Biochemist: The target is a DinB family protein from Chitinophaga.

Target sequence: MKELLQQAAVYNIWANQCICKALLVLPDEILDKPFVSSYPSLRLTVYHIWGIEALWYQRFMMAERSLIPQYEGSFAGFADKFLLQSKALRDFTDKATQVRLEHTMEYRNGRLVNCKSLVWQSLYHLFNHSTYHRGQVITLLRQAGVVKVPNTDYIEFSRSKVRI

Starting binder sequence: GLDDLSPEDQEKMDEAVDKLKANGPGLKEGVDFIADNLKPADVKKLYDKYNLSKDDQQIVLLAVTFPDN

Backbone model:
């Protein structure tokens, strides 16, 4: 269980780096181009991925209040914060004991429903959720006319890690 | 969008925001109506229209954009 979560955390950093690298070279016009999707632009889709990673991280750290972070600034500054958040999730996963991973967390979701989840189930959800929305980012990149779209498939990650 | 609500739905939105600001027994009903009738692109318009506190903005943002989290 823990080893799979640790690999998922490393993959999550790698995949988010691939996405950020692709977006960093785009003008604001493309980042903010309107689309009909879960979120209305490339920028807002990636901000959503970051927001959920930050929200769950605060829950894992047992913050008194879990806040949806807001970002104002350059996309480069955003990318730095996002990748630090993804690395913090890996550091939490690496330090978590089996007892910690099997601990039941209590929280209120966005509709103010009281929820209980195991820490390991919450980590799995978080990495899966980020992958879901990265898929949307890839589709939006293609629809925006970006020629070199990153490959974020897990199998690509597994081969690139071997090719040190 | 927020600007396109019928007069009936506008009145219900006013009531939902009042419940949000009161932070009392009707809070969930207010949050649910806001989340059911507001798109993520319109959350800032809601903040500005009703002069929401930072705390209320956080509740709305989570409900509209991250409802299951």
């Amino acid at each position: 269980m823990k080893e799979l979560l640790q690999q998922a955390a490393v993959y999550n950093i790698w995949a988010n780096q691939c996405i950020c690298k692709a977006l960093l070279v785009l003008p604001d016009e493309i980042l903010d181009k309107p689309f009909v999707s879960s979120y209305p632009s490339l920028r807002l889709t990636v901000y959503h991925i970051w927001g959920i990673e930050a929200l769950w991280y605060q829950r894992f750290m047992m913050a008194e209040r879990s806040l949806i972070p807001q970002y104002e600034g350059s996309f480069a500054g955003f990318a730095d914060k996002f990748l630090l958040q993804s690395k913090a999730l890996r550091d939490f996963t690496d330090k978590a004991t089996q007892v910690r991973l099997e601990h039941t967390m209590e929280y209120r979701n966005g509709r103010l429903v009281n929820c209980k989840s195991l820490v390991w189930q919450s980590l799995y959800h978080l990495f899966n959720h980020s992958t879901y929305h990265r898929g949307q980012v890839i589709t939006l990149l293609r629809q925006a006319g970006v020629v070199k779209v990153p490959n974020t498939d897990y199998i690509e990650f597994s081969r690139s890690k071997v090719r040190i | 969008g927020l600007d396109d609500l019928s007069p009936e739905d506008q009145e219900k939105m006013d009531e939902a925001v009042d419940k949000l600001k009161a932070n009392g027994p009707g809070l969930k009903e207010g949050v649910d109506f806001i989340a059911d009738n507001l798109k993520p692109a319109d959350v800032k318009k809601l903040y500005d229209k009703y002069n929401l506190s930072k705390d209320d903005q956080q509740i709305v943002l989570l409900a509209v954009t991250f409802p299951d989290n």

Structural biologist: All the structures and effects we discuss are computed, not measured.

Biochemist: What does K to I at binder position 28 do to affinity?

Structural biologist: It reduces predicted affinity sharply. K28, in the binder's second helix, hydrogen-bonds to the backbone of target R111. Isoleucine's side chain cannot do that, which may matter, but the mutant has no reliable placement on the target to inspect. The starting design remains the current lead.

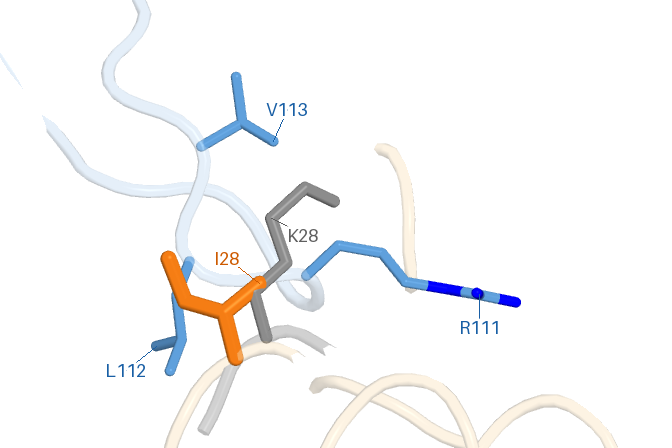
K to I at binder position 28 near target R111, L112 and V113, with the old side chain gray, the new one orange and target residues blue, as in all close-ups. These views use one predicted model apiece and draw its polar contacts as dashes; the text goes by what most predictions agree on, which may be fewer bonds.

Biochemist: Does T to M at position 65 weaken or strengthen the grip?

Structural biologist: It strengthens the modelled grip. Both residues, in the binder's fourth helix, lie against target Y39 and hydrogen-bond to it through their backbone. Unchanged contacts don't explain the gain, though flexible, nonpolar methionine may fit the ring better. This mutant becomes the current lead.

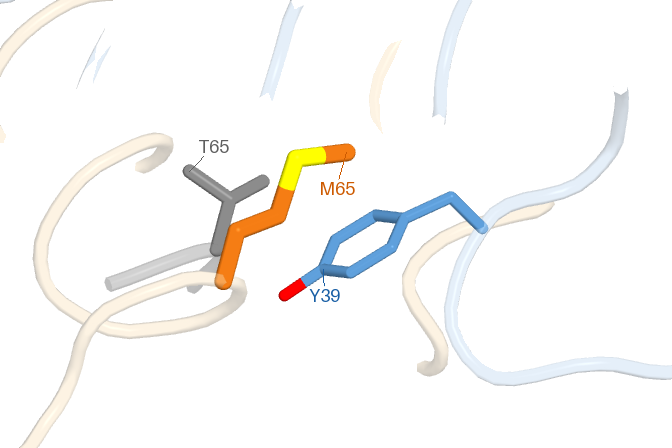
T to M at binder position 65, beside target Y39.

Biochemist: Is M to D at position 65 favourable for binding?

Structural biologist: Unfavourable, by prediction. Aspartate keeps the same backbone bond and packing with target Y39, so I can only infer that a short, charged side chain suits that aromatic surface less well. M65 stays.

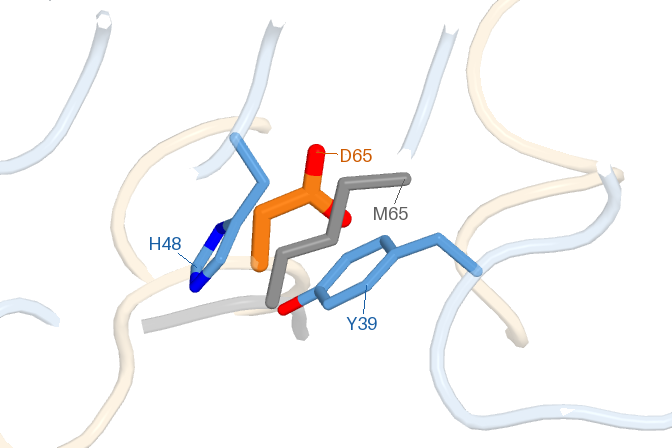
M to D at binder position 65, with target Y39 and H48.

Biochemist: Is binding enhanced by F to L at position 66?

Structural biologist: No, predicted binding is diminished. F66, in the binder's final loop, rests on target H48, I52 and I68. Leucine reaches the isoleucines but not H48. Binder M65 also loses its bond to target Y39, and binder N69 its bonds to target W56 and H125. The larger ring probably helps seat the whole loop, and we keep it.

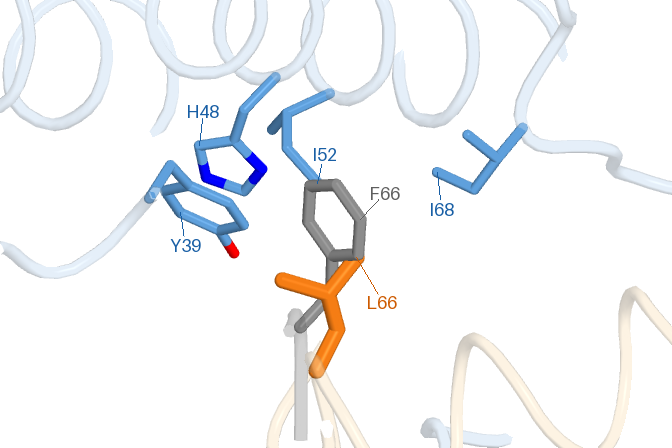
F to L at binder position 66, among target Y39, H48, I52 and I68.

Biochemist: How does D to H at position 68 affect affinity?

Structural biologist: It raises predicted affinity. Either residue in this binder loop only grazes target N109, but the mutant gains a hydrogen bond from the backbone of binder M65 to target H48. The benefit may be indirect, through how the loop settles. H68 joins M65 in the current lead.

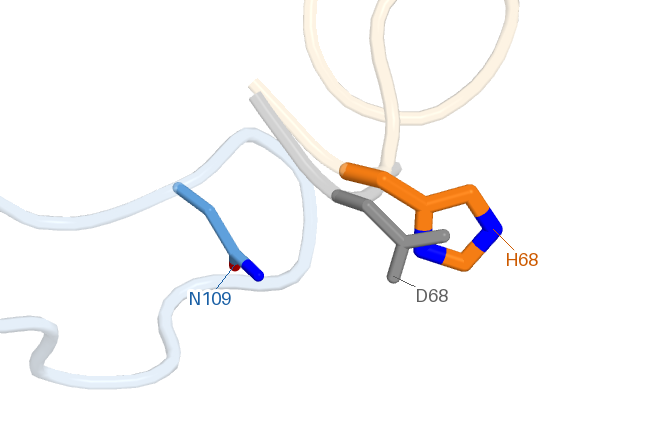
D to H at binder position 68, near target N109.

Biochemist: Does N to Q at position 69 tighten or loosen the grip?

Structural biologist: It loosens it in the prediction. Like asparagine, glutamine at the binder's last position touches target I52 and hydrogen-bonds to target W56, H125 and, through its backbone, R59. But the backbone pairing with target G110 disappears, as does binder A41's contact with target P40. The extra methylene may push the chain end out of place. N69 stays.

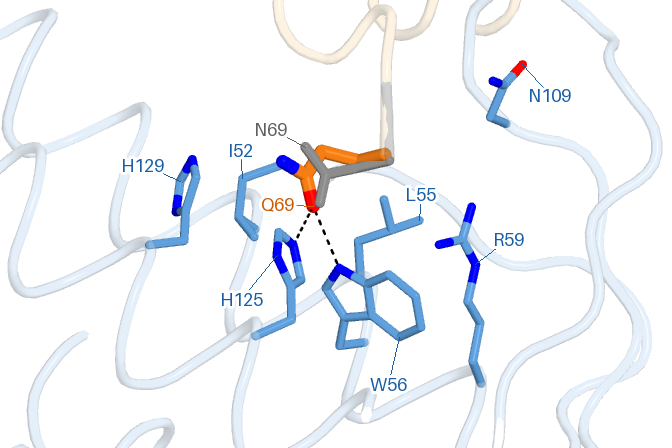
N to Q at binder position 69, with target I52, W56, R59 and H125 among its neighbours.

Biochemist: Is A to K at position 63 favourable or unfavourable?

Structural biologist: Strongly unfavourable, as computed. A63, in the fourth helix, just brushes target G110 and R111. With lysine, the complex cannot be modelled with confidence. Crowding or repulsion from that arginine are possible causes, but remain guesses. We retain alanine.

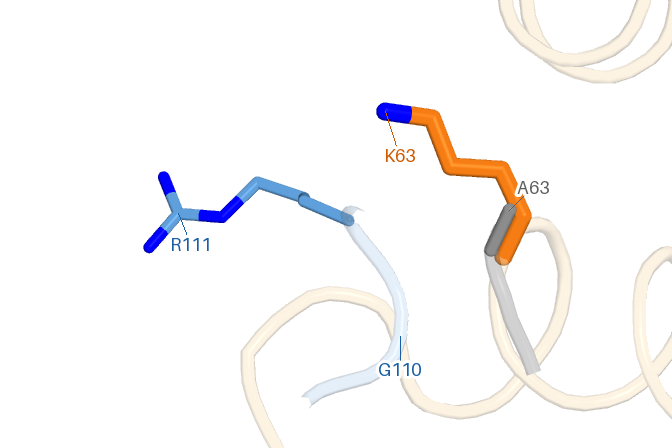
A to K at binder position 63, near target G110 and R111.

Biochemist: Does L to M at position 61 enhance binding?

Structural biologist: No, it diminishes predicted binding. L61, on the same helix, sits against target I68. Methionine adds target Q70, and binder A63 gains a backbone bond with target G110. However, binder P40 and A41 lose their contacts with target Y39 and P40, respectively, and binder M65 loses its bond to target H48. Those losses may outweigh the gains. L61 stays.

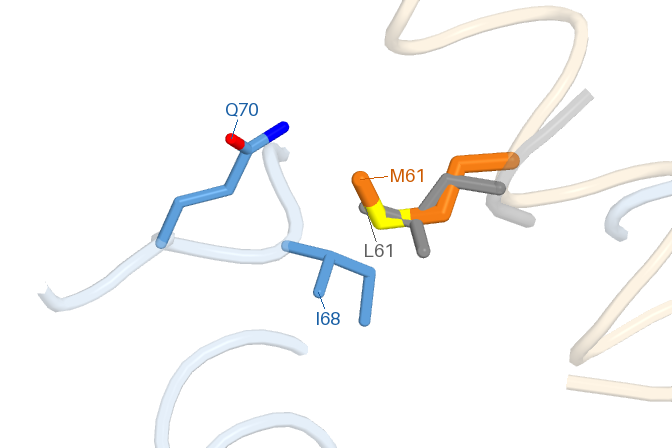
L to M at binder position 61, beside target I68 and Q70.

Biochemist: What happens to affinity with L to K at position 62?

Structural biologist: Predicted affinity rises. Leucine in this fourth-helix position packs against target L55 and I68. Lysine gives up L55, keeps I68 and hydrogen-bonds to the backbone of target S66. Its hydrocarbon stem seems to supply packing while its amine finds a polar partner. The current lead now carries K62, M65 and H68.

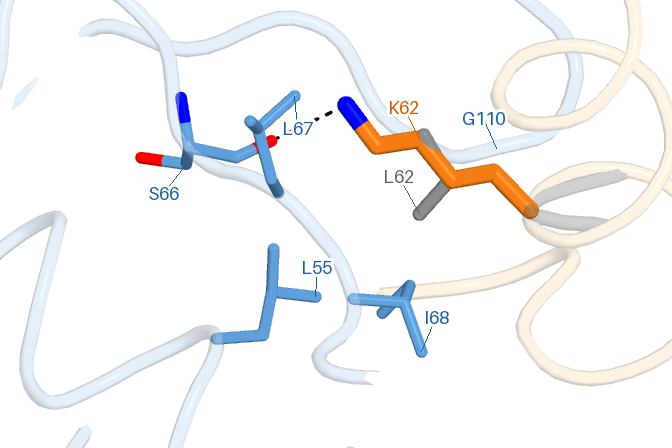
L to K at binder position 62, with target L55, S66 and I68 among the residues drawn.

Biochemist: Does F to D at position 66 weaken or strengthen the grip?

Structural biologist: It greatly weakens the modelled grip. In the current lead, the ring covers target H48, G51, I52 and I68. Aspartate still touches H48 and I52 and makes hydrogen bonds to target H48 and H129, but leaves G51 and I68. Binder Q58 also stops packing on target I68, while binder L61 picks up target Q70. New polar bonds apparently cannot repay the cost of putting a charge in this largely nonpolar patch. F66 stays.

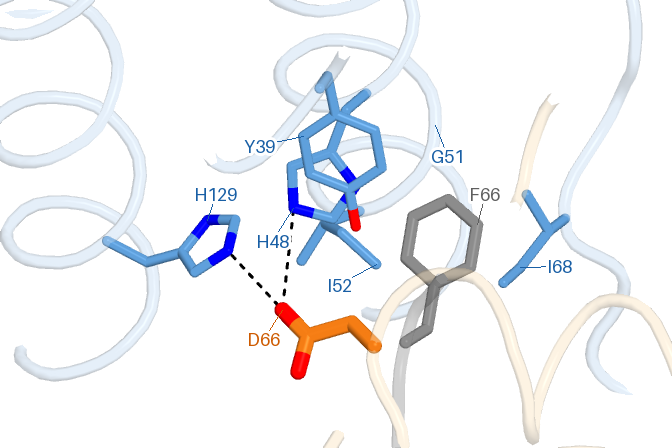
F to D at binder position 66, with nearby target residues including H48, I52, I68 and H129.

Biochemist: Is D to Q at position 32 favourable for binding?

Structural biologist: It is predicted to be unfavourable. D32, in the second helix, forms a salt bridge with target R111, whereas neutral glutamine hardly meets target R111 or V113. Binder K28 also trades its bond to the R111 backbone for packing on target L112. The negative charge appears to matter, and D32 remains.

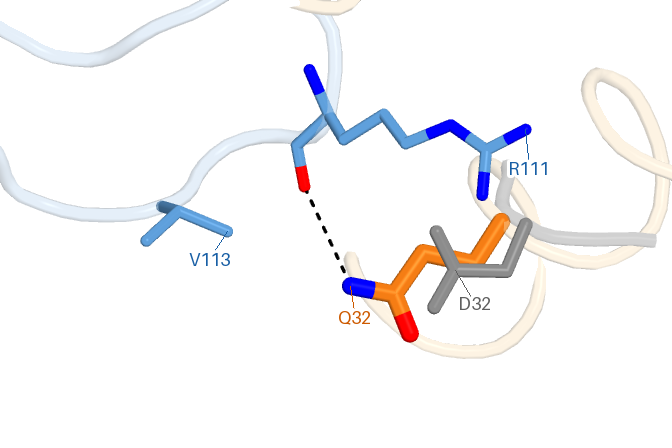
D to Q at binder position 32, near target R111 and V113.

Biochemist: Is binding enhanced by Q to V at position 58?

Structural biologist: No, computed binding is diminished. Q58, in the fourth helix, lies against target L67 and I68 and hydrogen-bonds to the I68 backbone. Short, nonpolar valine keeps only L67, and binder K62 loses its bond to target S66. A new salt bridge between binder K44 and target E72 seems not to compensate. We keep Q58.

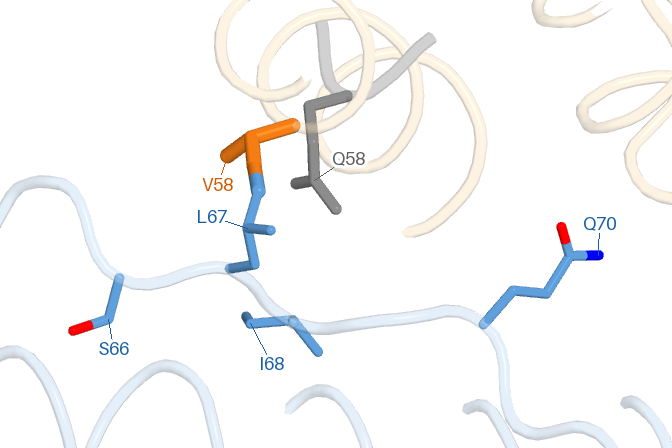
Q to V at binder position 58, with target S66, L67, I68 and Q70.

Biochemist: With K62 now present, what does L to M at position 61 do to affinity?

Structural biologist: It leaves predicted affinity about the same. Methionine again adds target Q70 to the contact with target I68, this time without the losses elsewhere. Its effect seems to depend on its neighbours, but it helps in neither setting. L61 stays.

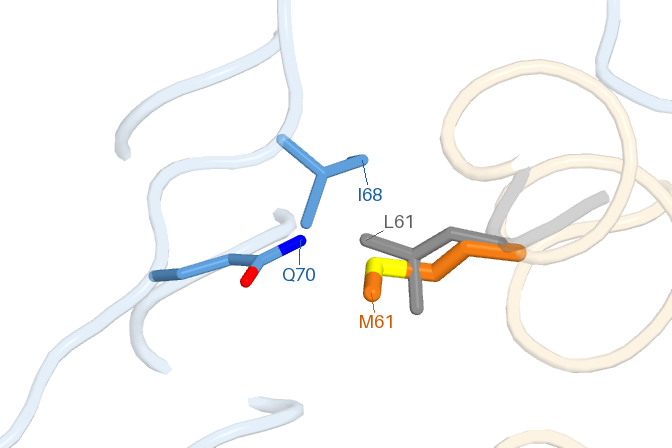
L to M at binder position 61, shown with target I68 and Q70.

Biochemist: Does A to D at position 63 strengthen or weaken the grip?

Structural biologist: It weakens the predicted grip severely. Where alanine makes only glancing contact, aspartate packs on target L112 and pairs its backbone with that of target R111. But binder D55 loses its salt bridge to target R65, and binder K62 and M65 lose their bonds to target S66 and H48. K62 also ends up near the like charge of target R59. Since both charges fare badly at 63, I suspect it needs a small, neutral residue. A63 remains.

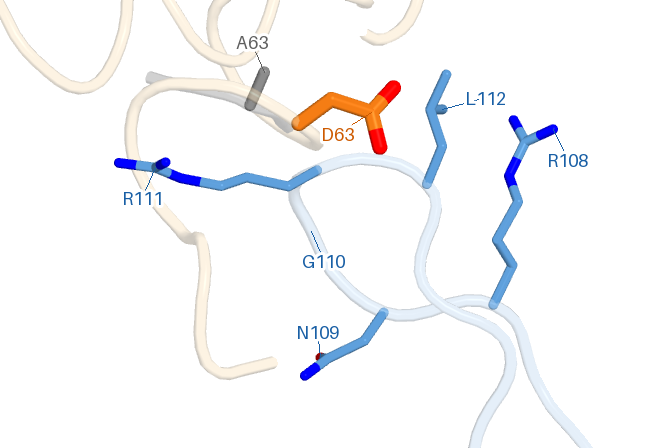
A to D at binder position 63, along target residues R108 to L112.

Biochemist: Is Q to R at position 58 favourable or unfavourable?

Structural biologist: Unfavourable, in the prediction. Like valine, arginine keeps target L67 but loses both the packing and the backbone bond at target I68. Length and hydrogen-bond donors alone seem insufficient; glutamine's amide probably has the geometry to fit. Q58 stays.

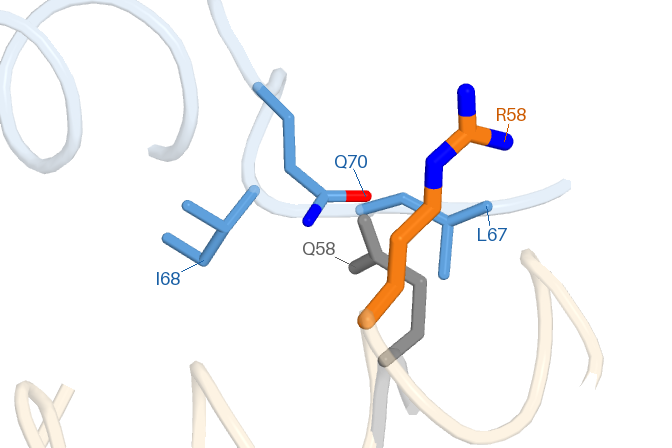
Q to R at binder position 58, near target L67, I68 and Q70.

Biochemist: Does N to S at position 69 enhance binding?

Structural biologist: No, predicted binding is essentially unaltered. Serine loses target I52, W56 and H125 but preserves the backbone bonds to target R59 and G110. Elsewhere, binder Q57 and Q58 gain hydrogen bonds to target Q70, and binder P40 meets target P40, which may offset the loss. Taken with glutamine, this suggests backbone placement matters more here than side-chain bonds. The current lead is unchanged.

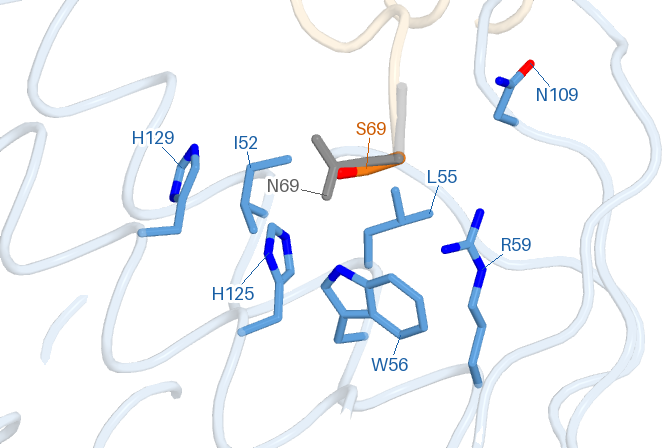
N to S at binder position 69, with target W56, R59 and H125 among the residues drawn.

Biochemist: Which design is best overall?

Structural biologist: The one carrying L to K at position 62, T to M at position 65 and D to H at position 68. It is predicted to bind far better than the start, with a confidently modelled interface.

Final binder sequence: GLDDLSPEDQEKMDEAVDKLKANGPGLKEGVDFIADNLKPADVKKLYDKYNLSKDDQQIVLKAVMFPHN

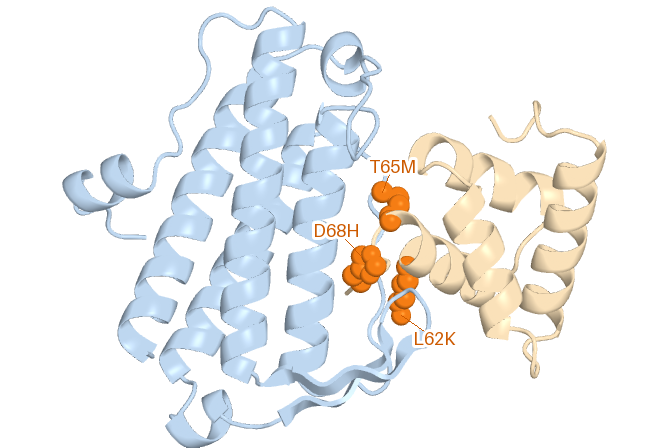
The whole final complex, with the target pale blue, the binder pale orange and side chains that differ from the start as orange spheres.

Biochemist: What does this target want from a binder?

Structural biologist: Around target R111, the predictions favour lysine at binder position 28 to reach the backbone and an acid at 32 for the salt bridge. Binder D36 also pairs with R111, binder L27 and V31 cover target L112, and binder D55 pairs with target R65, though none of these was edited.

Along the target's S66 to I68 loop, they favour glutamine at binder position 58, leucine at 61 and lysine at 62, combining nonpolar packing with hydrogen bonds to exposed backbone. They prefer methionine at 65 against target Y39, an aromatic ring at 66 over target H48, I52 and I68, histidine over aspartate at 68, and a compact residue at 69 that preserves the backbone pairing with target G110.

They argue against charge or bulk at binder position 63, aspartate at 65 or 66, shrinking the ring at 66, lengthening 69, and giving up the polar contacts at 28, 32 or 58.